Mutating a minibinder against an actinomycete plasmid activator

The starting design was an 88-residue minibinder that sat with its second and third helices against the plasmid replication, integration and excision activator from Actinomycetes. All structures and binding outcomes described here were computed rather than measured.

Target sequence: MAIKNKFPVAMGDVFPHGAFVVSEVEPVRDFDKSTPGRPVQQNDKESGLPVWSVSVLDADPEARRADKTVTVKIAATHQPVPPEAAAGVPFRPVEFDGLTVTPYVQENGSRPRVAFSFRAAGMRAPAHQRPASSQKSQEAA

Starting design: NKELKELEEFLKYLEENAEYVTPEAYRIARRIVRRFLRARVRTARSRRMARRFMRGVANQVRMQKKTHRMLRRIARAYGLPYDDHHHN

A model of the two together, with the target as the first chain:
Amino acid sequence: MAIKNKFPVAMGDVFPHGAFVVSEVEPVRDFDKSTPGRPVQQNDKESGLPVWSVSVLDADPEARRADKTVTVKIAATHQPVPPEAAAGVPFRPVEFDGLTVTPYVQENGSRPRVAFSFRAAGMRAPAHQRPASSQKSQEAA
Amino acid sequence: NKELKELEEFLKYLEENAEYVTPEAYRIARRIVRRFLRARVRTARSRRMARRFMRGVANQVRMQKKTHRMLRRIARAYGLPYDDHHHN
């Protein structure tokens, strides 16, 4: 993956209606180094940190069932922890720090097509639930 | 405004090439371009970022189209069915 095709984007540019965590945060496997029974977690080439993956539901009512889920990768020493959900709510609203997008040709699936790869520096509670001083997304534009 | 026209032309480009983009990427690319349009790309930095994004996406679409044409020609030359569904 070429670093020069990586574009910083604001959370609101990608998820204008918000996003909800719908998966566990899982280690991303390094396909070249992993063997059956001996998985190896991928390390981010820029930071050297372990790479984690989480799936979020795009809250846009125009998103259809098949394309409603977006995967975001996070390079971090420790497993990122999603924001807490309210009691009895099955989904966790989330915002991402340092969100970037990389277009690439996805060769798996029904036919090769251009897809987006998303990366972030971390996860946090949505802005209406956060102190204003922790906001860092304004630098992307 | 030249930059606004370029962004509008890119929206048409995406629509004309929608079959070469996943539904997720298509939806999100349009959101990003529309945000550049609403911001009116008034600074040199924002114009540069918009052009880099549009070029990055267009380059990947062009690469996919080139690969598709090449594979189809190879399959035809060897009497094989071309089916990009055959491989994940």
């Amino acid at each position: 993956m070429a670093i020069k095709n990586k574009f910083p984007v604001a959370m609101g540019d990608v998820f204008p209606h918000g996003a909800f965590v719908v998966s566990e945060v899982e280690p991303v496997r390094d396909f070249d180094k992993s063997t059956p029974g001996r998985p190896v977690q991928q390390n981010d080439k820029e930071s050297g940190l372990p790479v984690w993956s989480v799936s979020v539901l795009d809250a846009d009512p125009e998103a259809r069932r098949a394309d409603k889920t977006v995967t975001v990768k996070i390079a971090a020493t420790h497993q990122p922890v999603p924001p807490e959900a309210a009691a009895g709510v099955p989904f966790r609203p989330v915002e991402f720090d340092g969100l970037t997008v990389t277009p690439y040709v996805q060769e798996n699936g029904s036919r090769p097509r251009v897809a987006f790869s998303f990366r972030a520096a971390g996860m946090r509670a949505p802005a209406h639930q956060r102190p204003a001083s922790s906001q860092k997304s304004q630098e992307a534009a | 405004n030249k930059e606004l026209k370029e962004l509008e032309e890119f929206l048409k480009y995406l629509e004309e090439n929608a079959e070469y983009v996943t539904p997720e990427a298509y939806r999100i690319a349009r959101r990003i371009v529309r945000r550049f349009l609403r911001a009116r790309v008034r600074t040199a930095r924002s114009r540069r970022m918009a052009r880099r994004f549009m070029r990055g996406v267009a380059n990947q679409v062009r690469m996919q189209k080139k690969t598709h044409r090449m594979l189809r020609r190879i399959a035809r030359a060897y009497g094989l069915p071309y089916d990009d569904h055959h491989h994940n």

The loop before the binder's helix 2 made backbone hydrogen bonds with target V114. Helix 2 ran across the target's hydrophobic V14, F116 and F118 and met its acidic D13, D58, D60 and D67. Helix 3 stretched from target F7 and P8 to the strands carrying P103 and V114. This design was the initial lead, and every mutation was made in the binder.

R31E, in helix 2, ranked far below the starting design. The arginine had formed salt bridges with target D58 and D60, touched P16 and hydrogen-bonded to the backbone of V14. The mutant could not be placed reliably, probably because glutamate brought a negative charge to an already acidic patch.

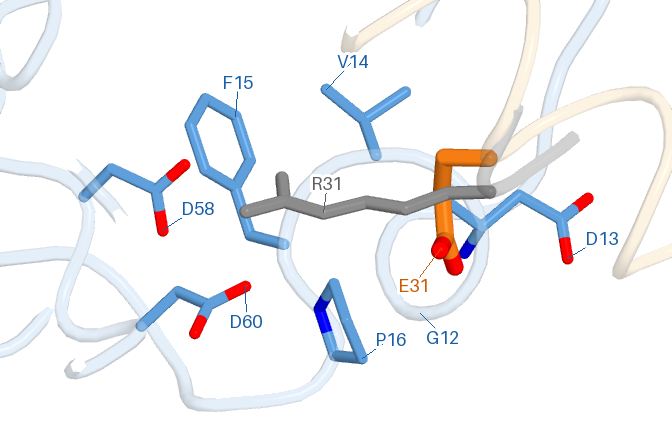
R31E overlaid on the earlier pose near target V14, D58 and D60, with the old side chain gray, the new one orange and target residues blue. In every panel, a dashed line is a polar contact in that particular model; the text follows the consensus of the predictions, so the two can differ.

With I28D+Q64L, predicted binding was much weaker. I28 in helix 2 had nestled against target V14, F116 and F118, while Q64 in helix 3 had hydrogen-bonded to the backbone of target P112. No dependable binding mode emerged. Burying aspartate among hydrophobic groups is costly and was the likelier cause, although the pair did not separate the effects.

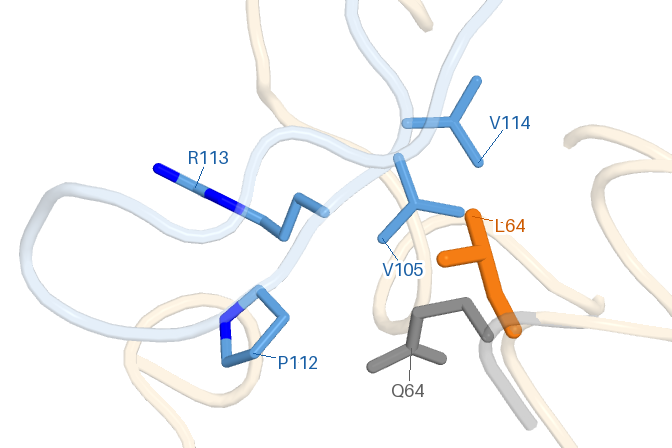
Q64L overlaid on the earlier pose beside target V105 and P112.

V21L+G56L outperformed the starting design in silico by a wide margin. In the loop, L21 lay against target V114 just as valine had. In helix 3, glycine had only grazed target F7 and P103, whereas L56 packed against N5 and F7. Binder F36 and M49 also gained contact with target F7. Leucine plausibly filled an empty space and, being a better helix former than glycine, steadied the helix, but neither mutation was tested alone. This mutant became the current lead.

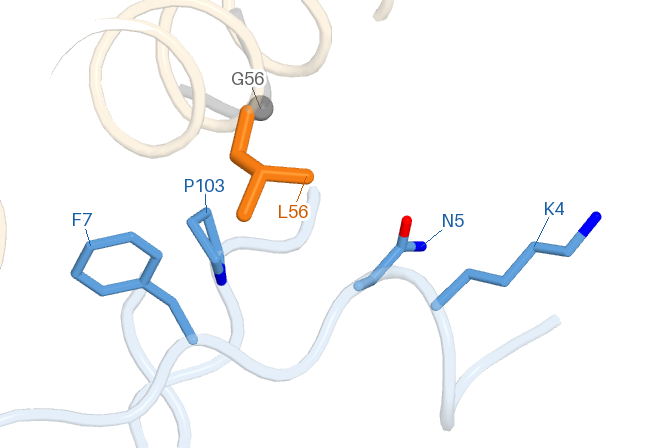
G56L with target K4, N5, F7 and P103.

F53E+V57E, both in helix 3, ranked far worse than the current lead. F53 had contacted target F7 and F116, and V57 had also leaned on F116. The model found no convincing complex, consistent with charged side chains being unable to shed their water against an aromatic surface.

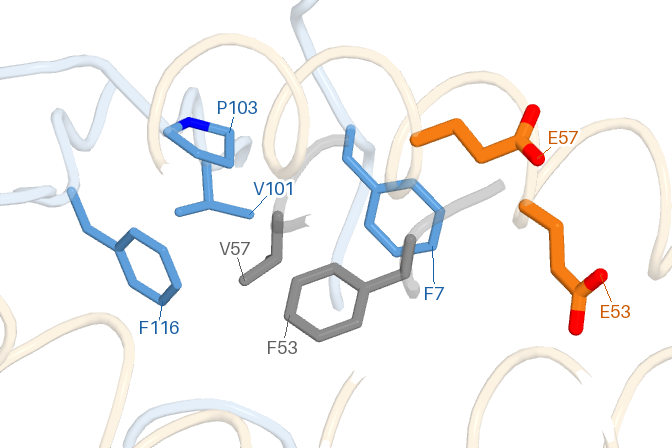
F53E+V57E overlaid on the earlier pose near target F7, P103 and F116.

For F36H+F53Y, predicted affinity was much lower. Position 36 in helix 2 traded packing against target F7 for a hydrogen bond to D13, and Y53 kept target F7 but lost F116. Binder R35 also lost its salt bridge to target D13. Making these rings more polar may have loosened the hydrophobic cluster, though the share of each mutation was unclear.

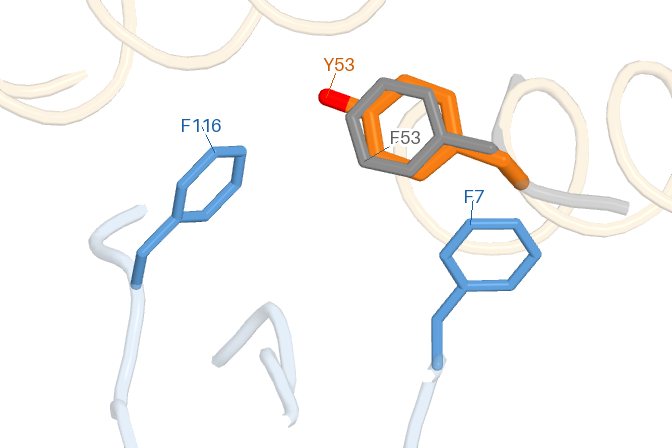
F53Y near target F7 and F116, with the earlier binder overlaid on the new pose.

R35I, in helix 2, greatly underperformed in silico. Arginine had touched target G12 and formed a salt bridge with D13. Isoleucine still reached D13 but offered its carboxylate neither a charge nor a hydrogen bond, which suggested that this site needed a polar partner.

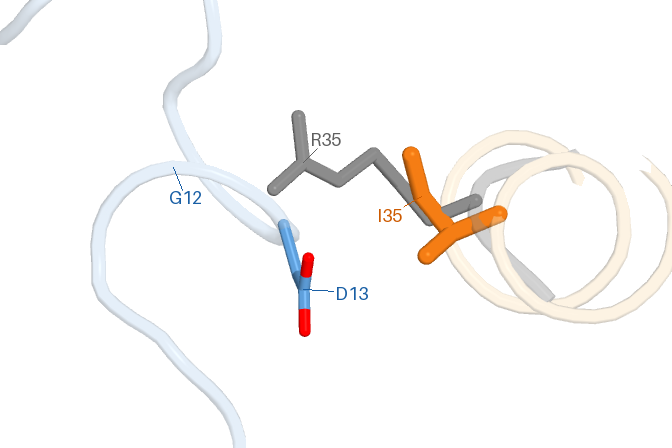
R35I beside target G12 and D13.

P23Y+A29K, also in helix 2, ranked far lower than the current lead. P23 had scarcely reached target D67 and R113, while A29 had sat directly against target F116. The mutant had no trustworthy placement. A long, charged lysine probably fitted badly where a methyl group had been, although the tyrosine could have contributed.

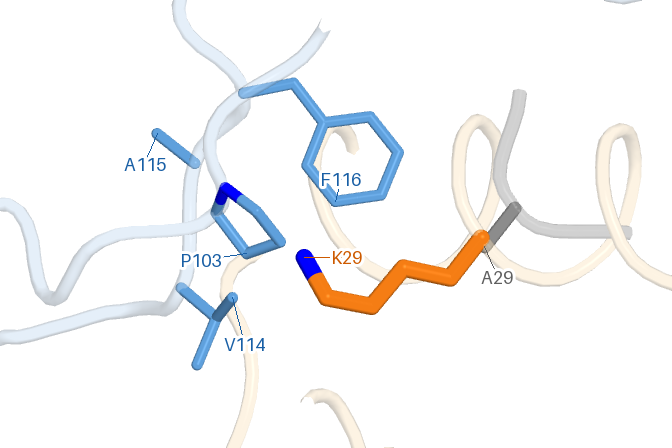
A29K overlaid on the earlier pose near target P103, V114 and F116.

I32R made predicted binding much weaker. This helix 2 isoleucine had rested on target D13, and arginine formed a salt bridge with it while also reaching target F7. However, binder F53 lost its contact with target F116. The new ion pair may have come at the expense of hydrophobic packing, a reason to inspect a mutation's neighbors as well as its own contacts.

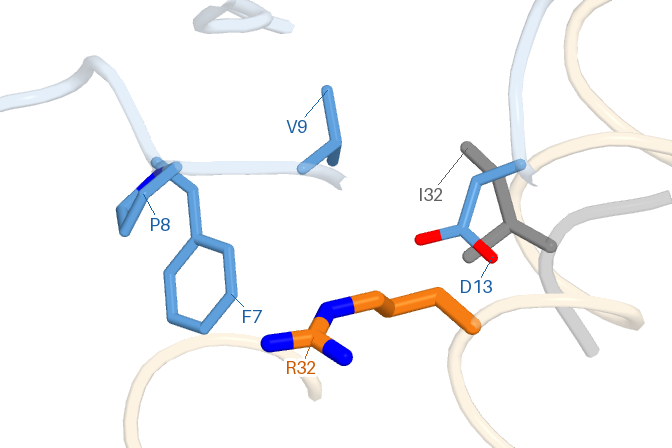
I32R among target F7, P8, V9 and D13.

L56F ranked much worse than the current lead. Phenylalanine kept leucine's contacts with target N5 and F7 and added P103. Elsewhere on helix 3, though, R52 and Q60 lost their hydrogen bonds to the target backbone at K4 and V105, and Q60 left target Y104. The ring seemed too bulky to let the helix seat as before.

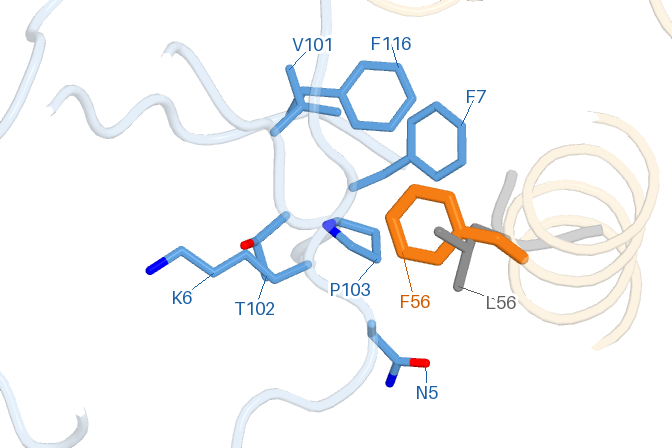
L56F with target N5, F7, P103 and F116.

Predicted affinity was far lower with Q60D. In helix 3, glutamine had lain against target P103, Y104 and V114 and hydrogen-bonded to the V105 backbone. Aspartate retained only V114, and binder Q64 lost its hydrogen bond to target P112. Aspartate's shorter side chain, with no hydrogen bond donor, likely explained the drop, which new polar contacts with target R111 did not offset.

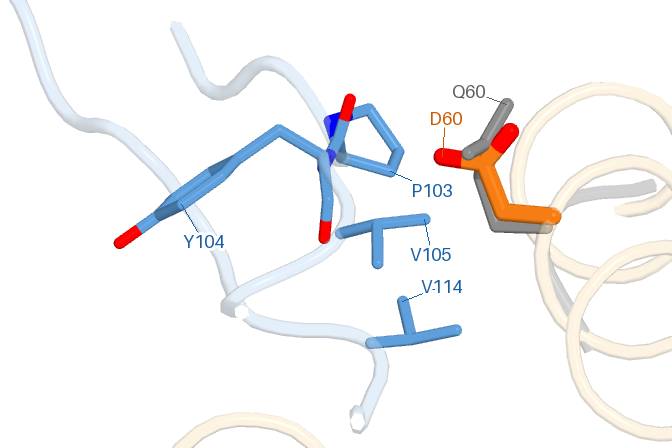
Q60D against target P103, Y104, V105 and V114.

A29E underperformed the current lead in silico by a large margin. Alanine's contact with target F116 disappeared, and the binder adopted a different pose in which glutamate merely brushed target K4, N5 and F7. Together with the earlier lysine mutant, this pointed to a snug, nonpolar site ill suited to long, charged side chains.

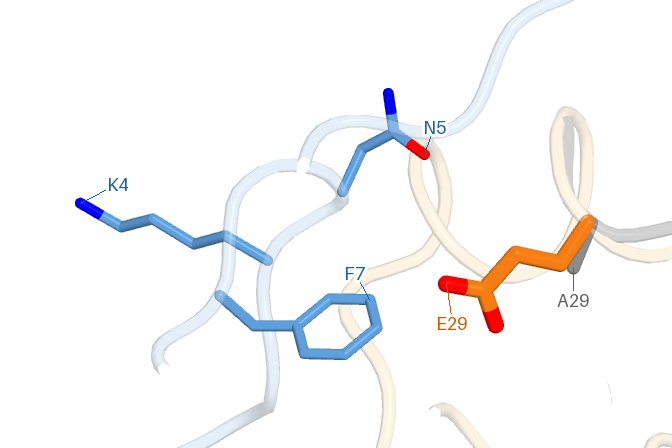
A29E near target K4, N5 and F7, with the earlier binder overlaid on the new pose.

I28R ranked far lower. Isoleucine had occupied the patch formed by target V14, F116 and F118, and with arginine the binder's position became uncertain. Mutants carrying either charge here had now fared poorly, implying a need for a hydrophobic side chain.

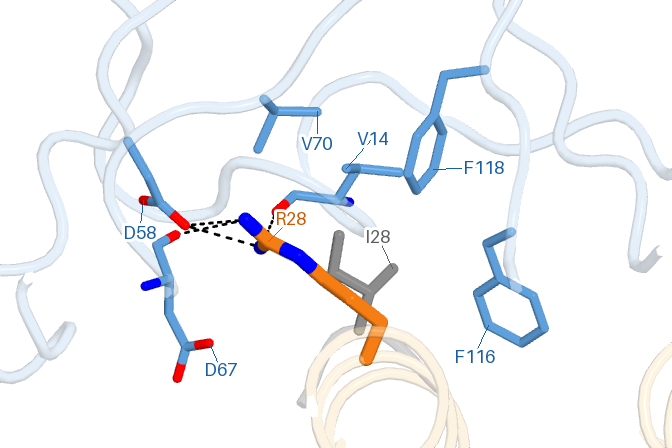
I28R overlaid on the earlier pose near target V14, D58, F116 and F118.

E24R, early in helix 2, gave stronger predicted binding. Glutamate had made only glancing contact with the target. Arginine packed against target V70 and F118, formed a salt bridge with D58 and hydrogen-bonded to the backbone of D67. Removing a negative charge near these aspartates and adding contacts apparently outweighed the loss of binder R31's hydrogen bond to target V14. E24R joined V21L+G56L in the current lead.

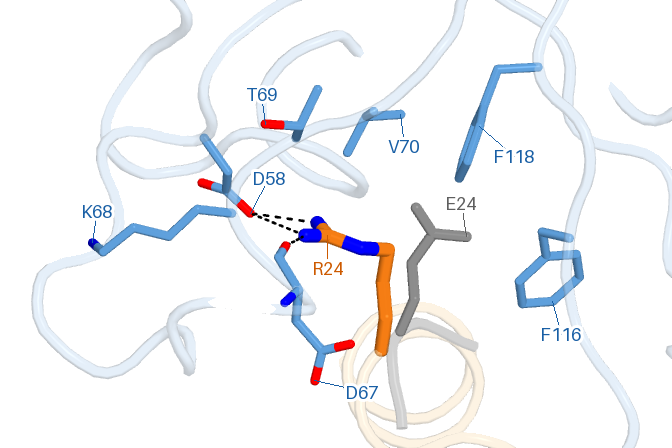
E24R with target D58, D67, V70 and F118.

Q64A ranked higher than that new lead. Glutamine had touched target V105, P112 and R113 and hydrogen-bonded to the P112 backbone, whereas alanine touched only V105. The contacts did not explain the gain, though alanine's strong preference for helices may have helped. The mutation was carried forward.

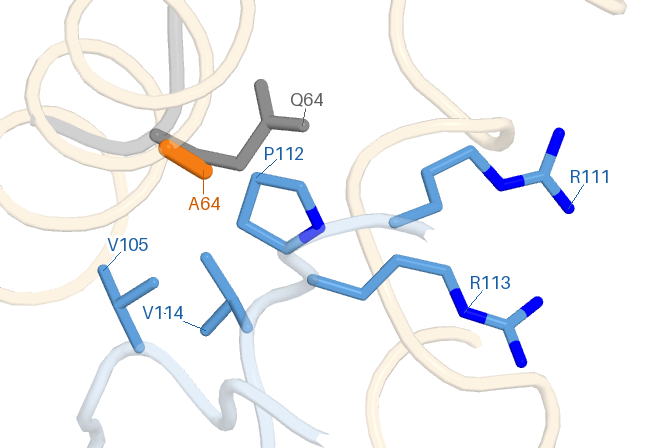
Q64A beside target V105, P112 and R113.

T22S left predicted affinity about the same and was not kept. Serine preserved this loop position's backbone hydrogen bond with target V114 but lost contact with A115, and binder R24 lost a salt bridge it had by then formed with target D67. The backbone pairing appeared to matter more than threonine's methyl group.

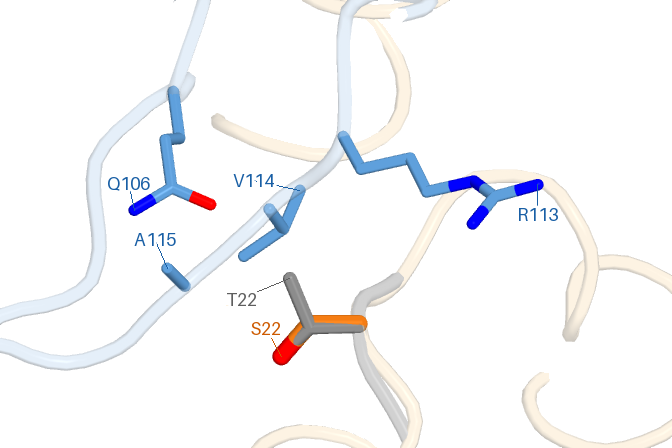
T22S alongside target R113, V114 and A115.

R24L+T67K ranked roughly level with the current lead. Leucine gave up arginine's salt bridges to target D58 and D67, keeping only the contact with F118. In helix 3, K67 retained threonine's contacts with target E107 and P112 and added a salt bridge to E107. A gain may have balanced a loss, or much of the benefit of E24R may have come from removing glutamate. Neither mutation was adopted.

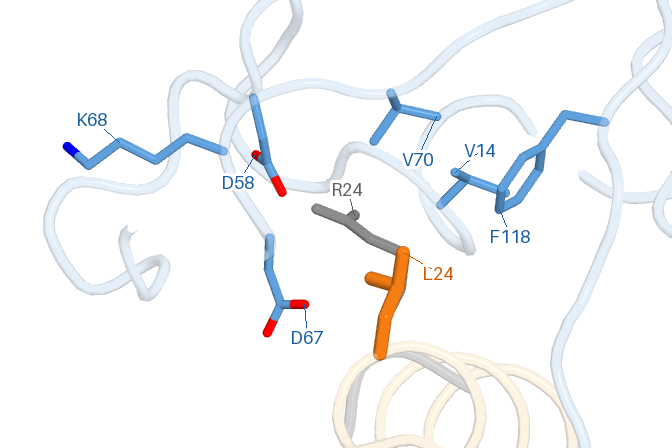
R24L near target D58, D67, V70 and F118.

With R24K+F53I, predicted binding was essentially unchanged, and the current lead stood. Lysine maintained the salt bridge to target D58 and still touched D67 and V70. I53 kept target F7 but not F116. The tyrosine mutant had lost that same contact and fared far worse, so the loss alone could not explain its result; staying nonpolar at binder positions 36 and 53 may have mattered more.

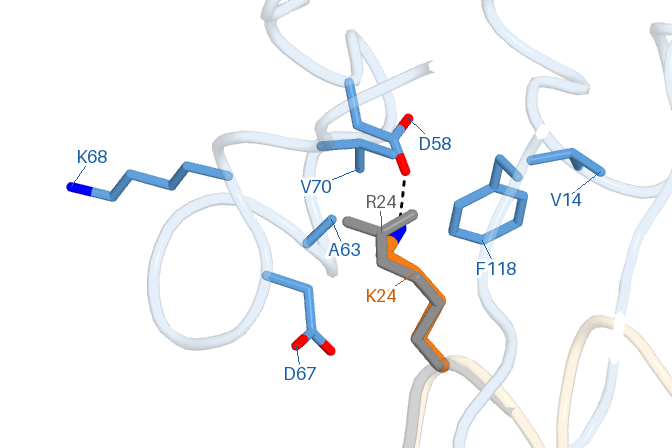
R24K near target D58, D67 and V70.

R35N+V61L performed on a par with the current lead in silico and was set aside. Asparagine replaced the salt bridge to target D13 with a hydrogen bond, while L61 in helix 3 rested on target V114 as valine had. Compared with R35I, this suggested that a neutral hydrogen bond donor could satisfy D13, although compensation by L61 remained possible.

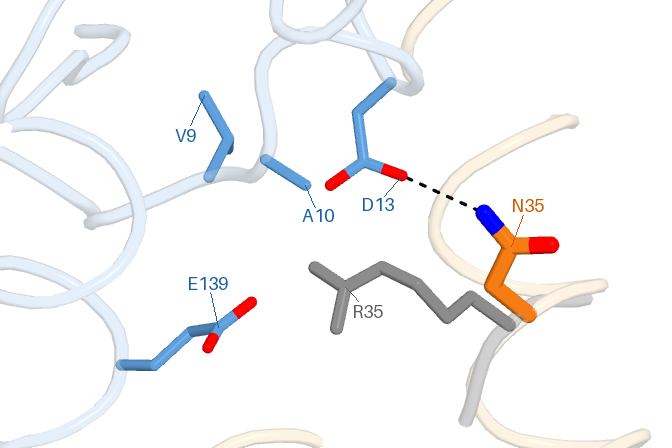
R35N with target V9, A10 and D13.

The best design overall was V21L+E24R+G56L+Q64A, which ranked far above the starting design and had a confidently predicted interface.

Final design: NKELKELEEFLKYLEENAEYLTPRAYRIARRIVRRFLRARVRTARSRRMARRFMRLVANQVRMAKKTHRMLRRIARAYGLPYDDHHHN

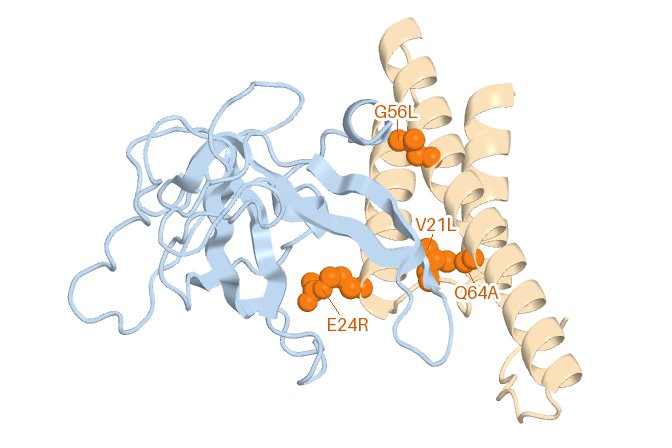
The final complex, with the target pale blue, the binder pale orange and side chains that differ from the start shown as orange spheres.

Overall, the predictions favored a hydrophobic center over target F7, V14, F116 and F118. On the binder, that meant isoleucine at 28, a small alanine at 29, nonpolar side chains at 32, 36, 53 and 57, and a medium-sized leucine at 56. Along the target's strands, they favored backbone pairing from binder positions 20 and 22, a glutamine at 60 able to reach the target backbone, and alanine at 64.

Around that center, the predictions favored partners for the target's aspartates: arginine at binder position 31, a hydrogen bond donor at 35, and arginine at 24, where lysine and leucine were tolerated in double mutants. They disfavored acidic residues at 24, 31 and 60, charges of either sign in the hydrophobic center, and extra bulk at 56, even when the mutation added contacts of its own.